Q: The target is curlin-associated protein from Parvularcula marina, possibly one domain of it. Target sequence: MDTIHRRCRPTHLDKLLPAALFFLCGQALAQDGTVFIDQIGTQNISDVRQYGAMSTAEIRQNGDENSVDVLQEGNTNNIELSQTAASDAANIALIEQQGSANTAKVTQTVTGAIASGNANIAEQYQYGNNNSAEIIQEGRGNSALQLQDGNDNTSLIEQYGNNNTAINLQYGDGNALPFGVGIVQDGDSASVTVEQYAPGYGPN
The binder is an 82-residue minibinder. Starting sequence: MKVKILKEYPFDPKDFNKPHALLEIEKDDGTTVYAEVFGGFIILIVPSNVSFSEEEIEEIWEALSEVLEKYGYKGNIIIIKL

Folding the sequences together gives this model.
């Protein structure tokens, strides 16, 4: 059972169109997702793997040597990624979503002349449902990692400057920093780890 | 692990800039850290070399259960490592 799944059968279809049109209407609901990749410049790499249904990934890379690796498993997950690099530096992103209705956004912008620091690195791992993660990096050599293991978690990391490190680990449901704020680093060589635990959760 | 309420402050649901309680947490190895309880979360700021196990996090929740109920607190634990 049941090789045909029809989801669109208008009651008046027999009045307007032949039976062949039933196949067109019924098949509109079986989409696996959408991937949009816009690459400007040289040696930009996007590796997007989508499994499940109705997930979206929008990737825009401008400049040289930007890299992103995306894995989406489950349903209705959304990724928006923008990487802008100068010719002498790179942005690297790794985004993994497992579950449903997770949203990930990464904005990486290399700024300034050749200076200290190398690639900006962003990592987002969302395991569960309705999680929201955003990383904004403006500068060089910044590193950000977000882990959301549970549901309805919100994480925002903003790094302005060079060689900053921020890690946000969230376990359980409904983790967010107070007042909708994020981790904000405006300077150089700052380091912070934020661990958040909902009731009944601990480190793993 | 031992958790003590060092001080309590008047509850003002409109003032999220002030803690409702100050807690002392002493780990079994003698490490002592301090926590502030706000209207929706508990914040600990610790040195980067201080970690909490899953069991220790559970002990913090258990020791705080009366304080959490008193303030109607349903928020999460936030540990900031610097």
């Amino acid at each position: 059972m049941d090789t045909i799944h029809r989801r669109c059968r208008p009651t008046h279809l027999d009045k307007l169109l032949p039976a062949a049109l039933f196949f067109l209407c019924g098949q509109a609901l079986a989409q696996d997702g959408t991937v949009f990749i816009d690459q400007i410049g040289t040696q930009n790499i996007s590796d997007v793997r989508q499994y499940g249904a109705m997930s979206t990934a929008e990737i825009r890379q401008n400049g040289d040597e930007n890299s992103v690796d995306v894995l989406q498993e489950g349903n209705t997950n959304n990724i928006e990624l923008s990487q802008t690099a100068a010719s002498d530096a790179a942005n690297i992103a790794l985004i993994e979503q497992q579950g449903s209705a997770n949203t990930a956004k990464v904005t990486q912008t290399v700024t300034g002349a050749i200076a200290s620091g190398n690639a900006n690195i962003a990592e987002q791992y969302q395991y569960g449902n309705n999680n929201s993660a955003e990383i904004i990096q403006e500068g060089r050599g910044n590193s950000a990692l977000q882990l959301q293991d549970g549901n309805d978690n919100t994480s925002l990391i903003e790094q302005y400057g060079n060689n900053n490190t921020a890690i946000n680990l969230q376990y359980g449901d409904g983790n967010a920093l107070p007042f909708g704020v994020g981790i904000v680093q405006d300077g150089d060589s700052a380091s912070v780890t934020v661990e958040q635990y909902a009731p009944g959760y601990g480190p793993n | 692990m031992k958790v003590k309420i060092l001080k309590e402050y008047p509850f003002d649901p409109k003032d999220f800039n002030k803690p409702h309680a100050l807690l002392e947490i002493e780990k079994d190895d003698g490490t002592t850290v301090y926590a502030e309880v706000f209207g929706g979360f508990i914040i600990l700021i610790v040195p980067s070399n201080v970690s909490f196990s899953e069991e220790e996090i559970e002990e913090i929740w258990e020791a705080l259960s009366e304080v959490l109920e008193k303030y109607g607190y349903k928020g999460n634990i936030i540990i900031i490592k610097l």
Which surface of the target does the binder cover?

A: It covers the target's C-terminal end: the strand S191 to Y197, the loop before it (D173 to F179) and the tail after it (A198 to P203). The binder's last strand, residues 76 to 82, lies along the target strand. Backbone hydrogen bonds pair I77 with the target's Y197, I79 with E195 and K81 with T193. The binder's helix, with E54, I57 and W61, sits over the tail, while F16 and F41 meet F179 and P178 in the loop.

Q: How firm is any of this?

A: The structures and the effects on binding are all computed; no experiment has tested them.

Q: How would E54V plus I77S change the binder's engagement with the target? E54, on the helix, touches G202; I77, in the edge strand, pairs with Y197 through its backbone and rests on that residue's side chain.

A: It is predicted to weaken engagement severely, so the parent sequence stays. The model doesn't settle where either new side chain goes. A likely factor is that serine is small and polar where isoleucine gave Y197 a greasy surface, but the two substitutions aren't separated.

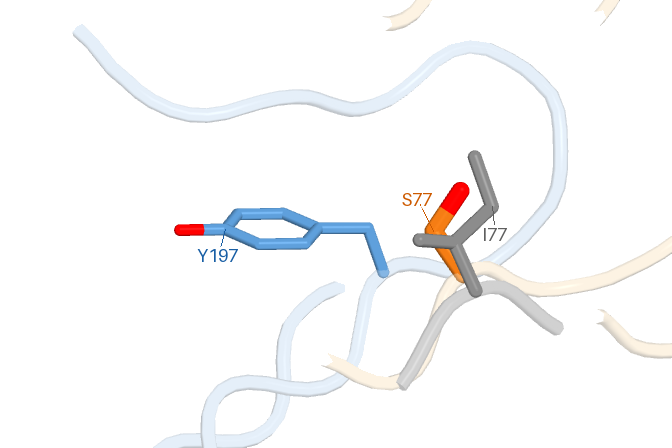
The I77S substitution beside the target's Y197, with the old side chain in gray, the new one in orange and the target in blue. Here and below, any dashes link polar atoms that lie close in one sampled model; the text counts only contacts that most of the models share.

Q: Up, down, or flat: predicted binding after W61F, N76E and I79D together? W61 covers A198 and P199. N76 hydrogen-bonds to N175 and the backbone of G174, and touches Y197 and A198. I79 pairs with E195 and lies against Y197.

A: Down, by a large margin, and the parent is kept. No reliable contacts can be read for the new residues. Two added negative charges, close to the target's D173 and E195, probably hurt. W61F can't be judged from this trio.

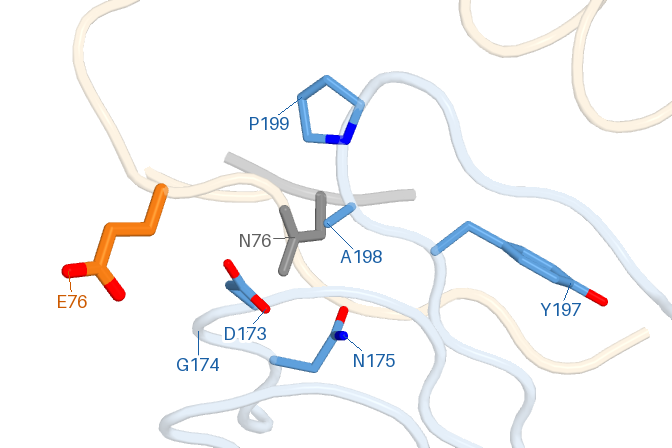
N76E laid onto the earlier design's pose, near the target's D173, G174, N175, Y197, A198 and P199.

Q: I would be grateful to learn whether the I78T variant is expected to keep, gain or lose binding to the target. I78, in the edge strand, touches L177, P178 and Q196.

A: Likely to keep it, with no clear change, so I78 remains in the parent. T78 gains a hydrogen bond to Q196 but gives up L177 and P178, and nearby N76 loses some of its contacts. Perhaps the polar gain offsets the lost greasy contact.

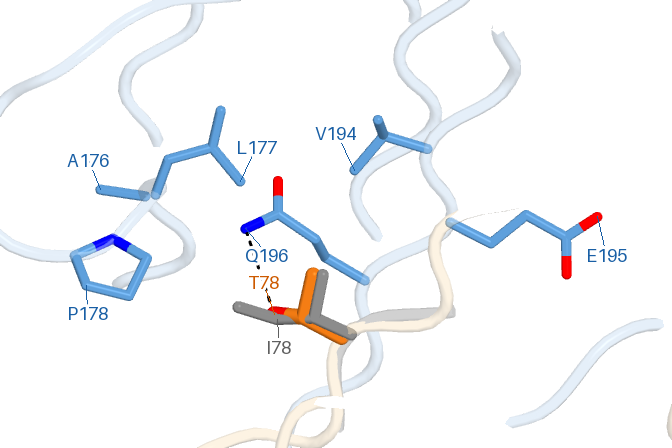
I78T facing the target's L177, P178 and Q196, with A176, V194 and E195 nearby.

Q: Could you possibly give me your verdict on E54K: a help, a hindrance, or neither for binding the target? The glutamate touches G202 from the helix.

A: A help, by prediction, and K54 joins the parent sequence. The lysine touches the same G202, so its own contacts don't explain the gain. One plausible reason is charge: the target carries many more acidic than basic residues, which would favor a positive side chain over a negative one.

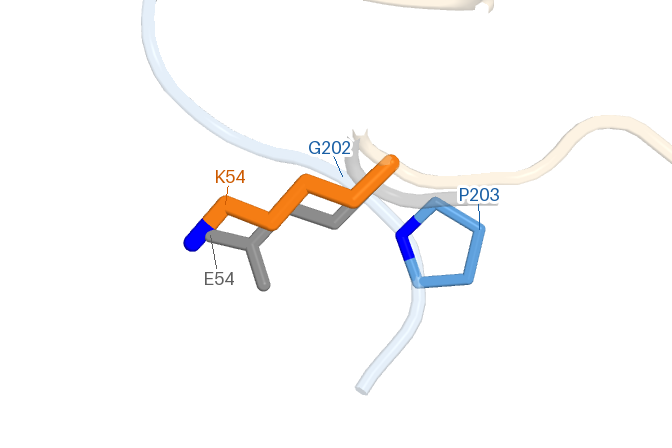
E54K at the target's G202 and P203.

Q: How would N17L, S53W and L82V together change the binder's engagement with the target? N17, in a loop, touches F179; S53, also in a loop, lies at the edge of P203; L82, at the end of the edge strand, touches V192.

A: It is predicted to weaken engagement, so the parent is unchanged. The modeled positions of all three new side chains are uncertain, and the contacts can't say which one is to blame. Valine is smaller than leucine and may cover V192 less well, but that is only a possibility.

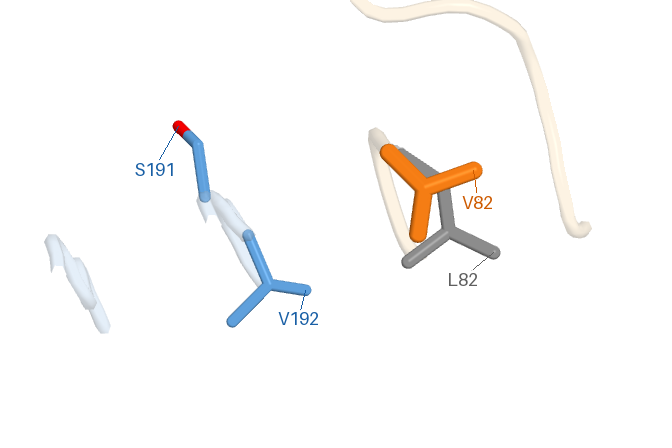
L82V at the end of the strand, near the target's S191 and V192.

Q: Up, down, or flat: predicted binding after K54W, I77M and I78S? K54 touches G202, I77 pairs with Y197 through its backbone, and I78 covers L177, P178 and Q196.

A: Flat, so none of the three is carried forward. W54 reaches Y171, Y197 and P203, and M77 keeps the backbone pairing while touching Y197. S78 keeps only a hydrogen bond to Q196. Greasy contact gained by the first two may balance what serine gives up, though the group can't prove it.

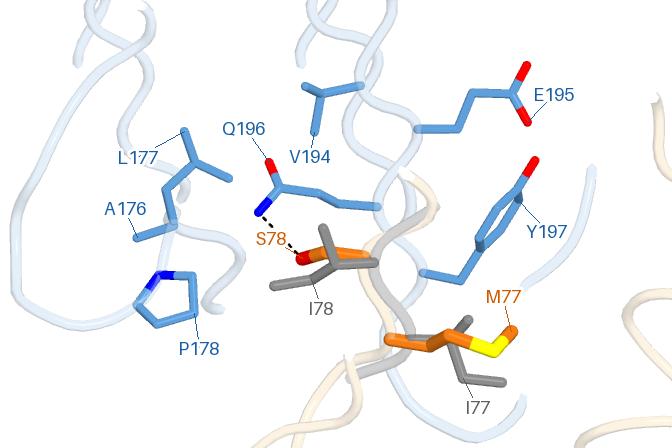
I77M and I78S along the target strand, with A176, L177, P178, V194, E195, Q196 and Y197.

Q: I would be grateful to learn whether the Y73V and N76R variant is expected to keep, gain or lose binding to the target. Y73, in a loop, has no lasting contact. N76 hydrogen-bonds to N175 and the backbone of G174, and touches Y197 and A198.

A: Likely to gain binding, and both substitutions enter the parent. R76 keeps the hydrogen bonds to N175 and G174, adds one to the backbone of D173, and extends over P199. Its longer, positively charged side chain probably suits this polar loop. Since V73 touches nothing either, arginine is the likelier contributor, but Y73V can't be excluded.

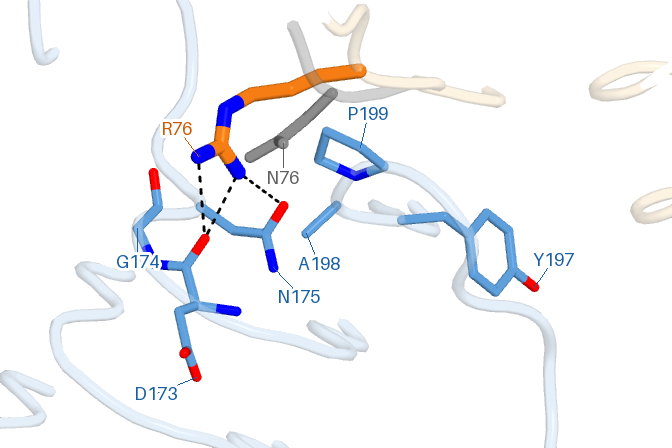
N76R among the target's D173, G174, N175, Y197, A198 and P199.

Q: Could you possibly give me your verdict on W61F alone: a help, a hindrance, or neither for binding the target? In the current parent, W61 touches Y197, A198, P199 and G200 and hydrogen-bonds to the backbone of Y201.

A: A help, on the predictions, and F61 is carried forward. It gives up G200 and the hydrogen bond but still covers Y197, A198 and P199. The contact list alone would not suggest a gain; perhaps the smaller aromatic ring sits there with less strain.

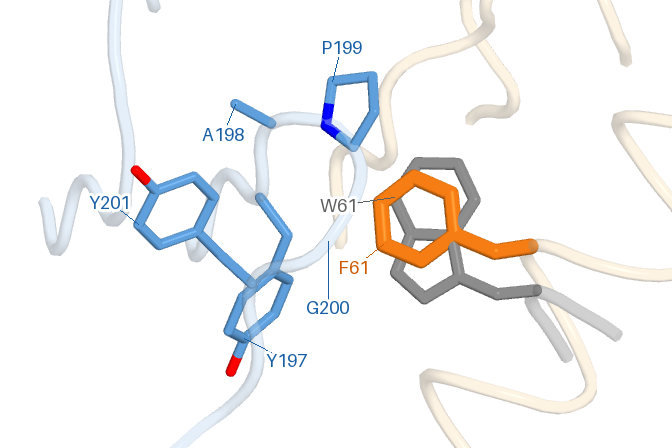
W61F over the target's Y197, A198, P199, G200 and Y201.

Q: How would F61L change the binder's engagement with the target? F61 now covers Y197, A198 and P199.

A: It is predicted to weaken engagement, and the parent keeps F61. L61 holds no lasting contact with the target, and neighboring I57 also loses Y197. Leucine is greasy but lacks the broad, flat ring that seems to suit this patch.

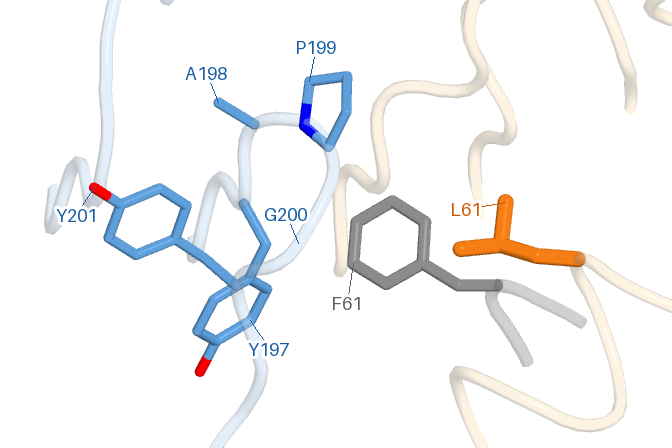
F61L at the target's Y197, A198 and P199, with G200 and Y201 nearby.

Q: Up, down, or flat: predicted binding after I57M? I57, one helical turn before F61, touches Y197 and P203.

A: Down, so I57 stays. M57 touches the same two residues, so the contacts don't explain the loss. Methionine's more flexible side chain may pay a higher price for being held in place.

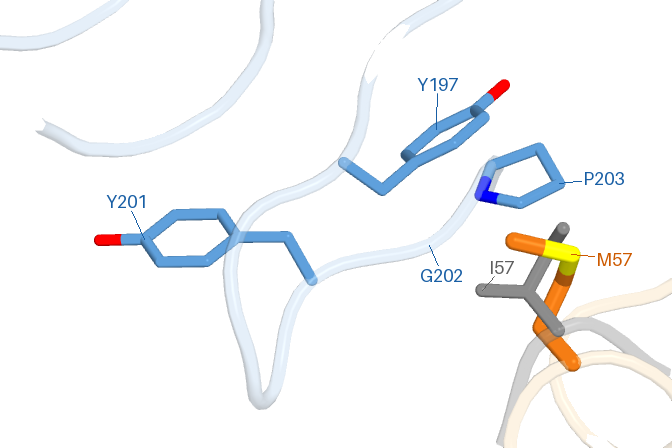
I57M near the target's Y197, Y201, G202 and P203.

Q: I would be grateful to learn whether the K81V variant is expected to keep, gain or lose binding to the target. K81 pairs with T193 through its backbone, touches it, and forms a salt bridge with E195.

A: Likely to lose binding, and heavily; the parent keeps K81. V81 preserves the backbone pairing and the contact with T193, but an uncharged side chain can't form the salt bridge. That missing charge is the most likely cause.

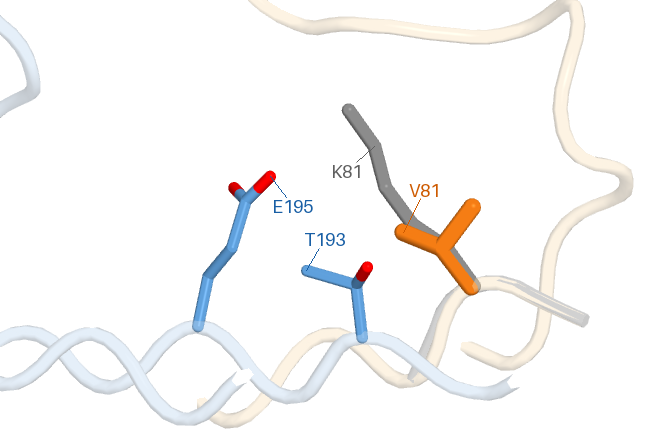
K81V beside the target's T193 and E195.

Q: Could you possibly give me your verdict on K54Y with R76M: a help, a hindrance, or neither for binding the target? K54 touches P203. R76 hydrogen-bonds to N175 and the backbone of D173, and covers G174, A198 and P199.

A: A hindrance, and a large one by prediction; the parent stands. Y54 actually gains neighbors, touching Y201, G202 and P203. M76 touches only N175 and has no hydrogen bonds. The loss of arginine's polar contacts is the likelier culprit, though the pair was not split.

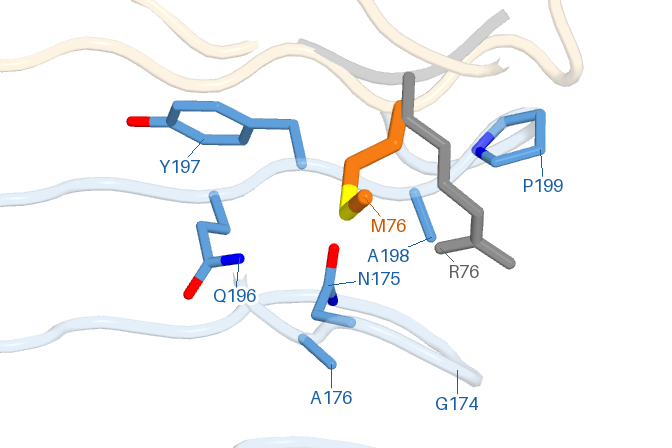
R76M near the target's G174, N175, A176, Q196, Y197, A198 and P199.

Q: How would F41Y change the binder's engagement with the target? F41, in a strand, rests on P178.

A: It is predicted to leave engagement about unchanged, so F41 is retained. Y41 still rests on P178. The aromatic ring is preserved, and the added hydroxyl finds no new partner in the model.

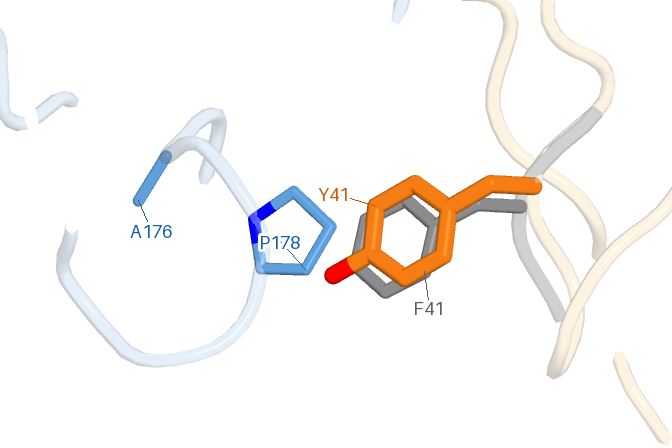
F41Y against the target's P178, with A176 nearby.

Q: Up, down, or flat: predicted binding after F41T and F61T together? F41 rests on P178, and F61 covers Y197, A198 and P199.

A: Down, by a wide margin, and the parent keeps both phenylalanines. Neither threonine holds a lasting contact, and I57 loses Y197 as well. Small, partly polar side chains probably can't replace the two rings, but the share owed to each position is unknown.

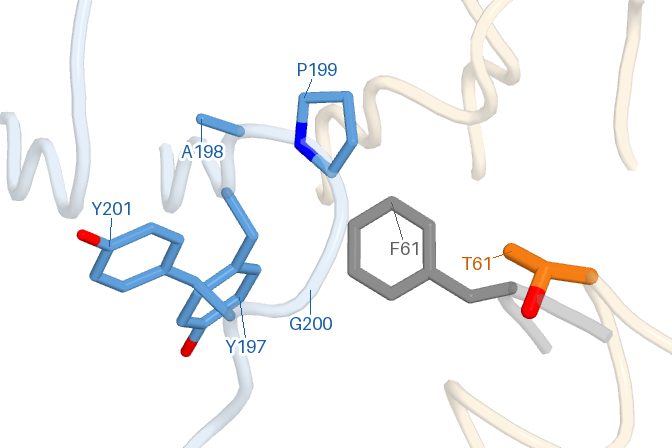
F61T at the target's Y197, A198, P199, G200 and Y201.

Q: I would be grateful to learn whether the K81N variant is expected to keep, gain or lose binding to the target. K81 still pairs with T193 and bridges to E195.

A: Likely to lose binding, again heavily, so K81 remains. The model gives no dependable position for N81. Asparagine is polar but uncharged, so, like valine, it can't supply the positive charge opposite E195.

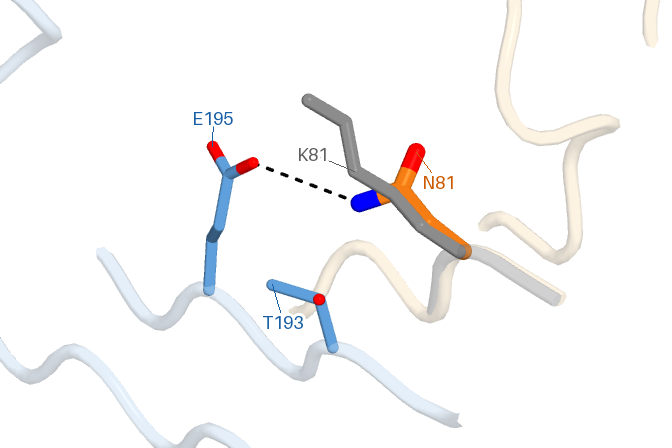
K81N beside the target's T193 and E195.

Q: Could you possibly give me your verdict on G75D with I80Y: a help, a hindrance, or neither for binding the target? G75, in the loop before the edge strand, grazes P199; I80 lies loosely near V192, T193 and V194.

A: A hindrance, predicted to be severe, and the parent is unchanged. D75 still only grazes P199, while Y80 touches V194. R76 loses its hydrogen bond to N175. An added negative charge may be unwelcome on this acidic target, but the bulky tyrosine could equally be at fault.

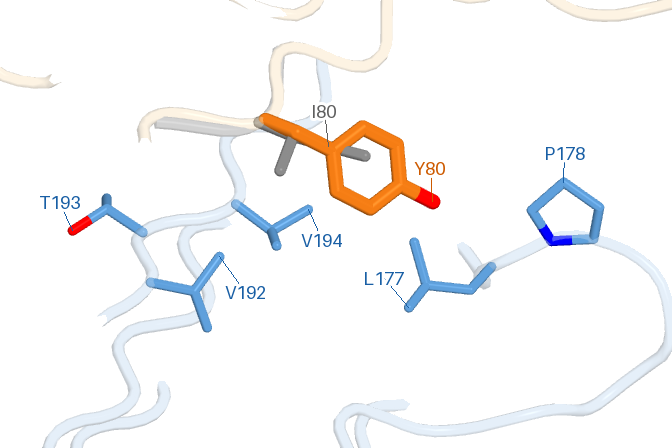
I80Y near the target's L177, P178, V192, T193 and V194.

Q: How would I57L, Y71N and G75P together change the binder's engagement with the target? I57 touches Y197 and P203, Y71 has no lasting contact from the helix, and G75 grazes P199.

A: It is predicted to strengthen engagement, and all three enter the parent. L57 keeps Y197 but not P203, N71 still touches nothing, and P75 now rests on P199. K54 and E58 also gain hydrogen bonds to the backbone of G200. Proline's greasy, rigid ring may help at P199, but the credit can't be divided.

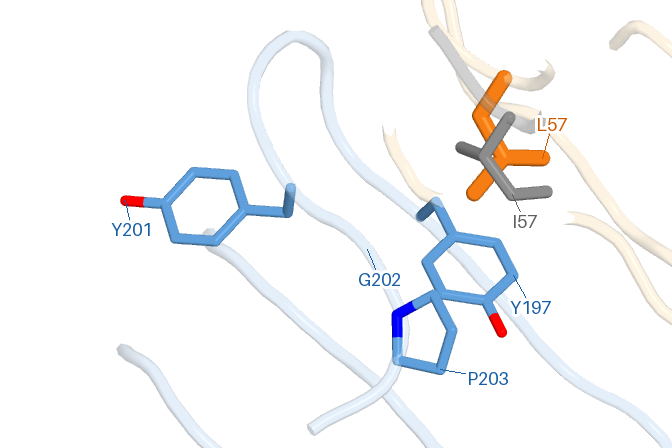
I57L near the target's Y197, Y201, G202 and P203.

Q: Which design is the overall best?

A: This last parent sequence, predicted to bind far better than the start. It carries E54K, I57L, W61F, Y71N, Y73V, G75P and N76R. Best sequence: MKVKILKEYPFDPKDFNKPHALLEIEKDDGTTVYAEVFGGFIILIVPSNVSFSKEELEEIFEALSEVLEKNGVKPRIIIIKL

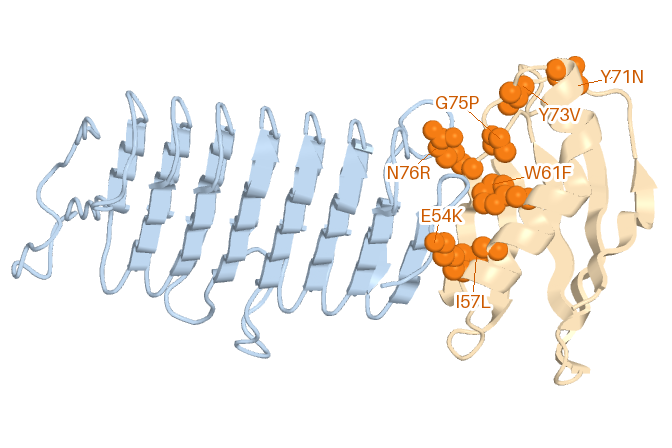
The whole complex, with the target in pale blue, the binder in pale orange and the side chains that differ from the start as orange spheres.

Q: What does this target want from a binder?

A: The predictions favor an edge strand that pairs with T193, E195 and Y197, with greasy side chains at 77 and 79 against Y197. Position 81 wants a positive charge for E195: both uncharged replacements are predicted to cost a great deal. Position 76 seems to want a long, polar, positive side chain reaching the D173 to N175 loop, although it was never varied alone.

On the helix, position 61 favors phenylalanine over tryptophan, and leucine does worse. Position 57 takes a greasy residue, but not methionine; leucine came in only with other changes. Lysine beats glutamate at 54. Position 41 accepts either phenylalanine or tyrosine on P178, and 78 tolerates threonine. Proline at 75 is promising but unproven by itself.

What to avoid is added negative charge near D173 and E195, and small or polar side chains where an aromatic ring covers the tail. More contacts do not guarantee a better prediction, as W61F shows.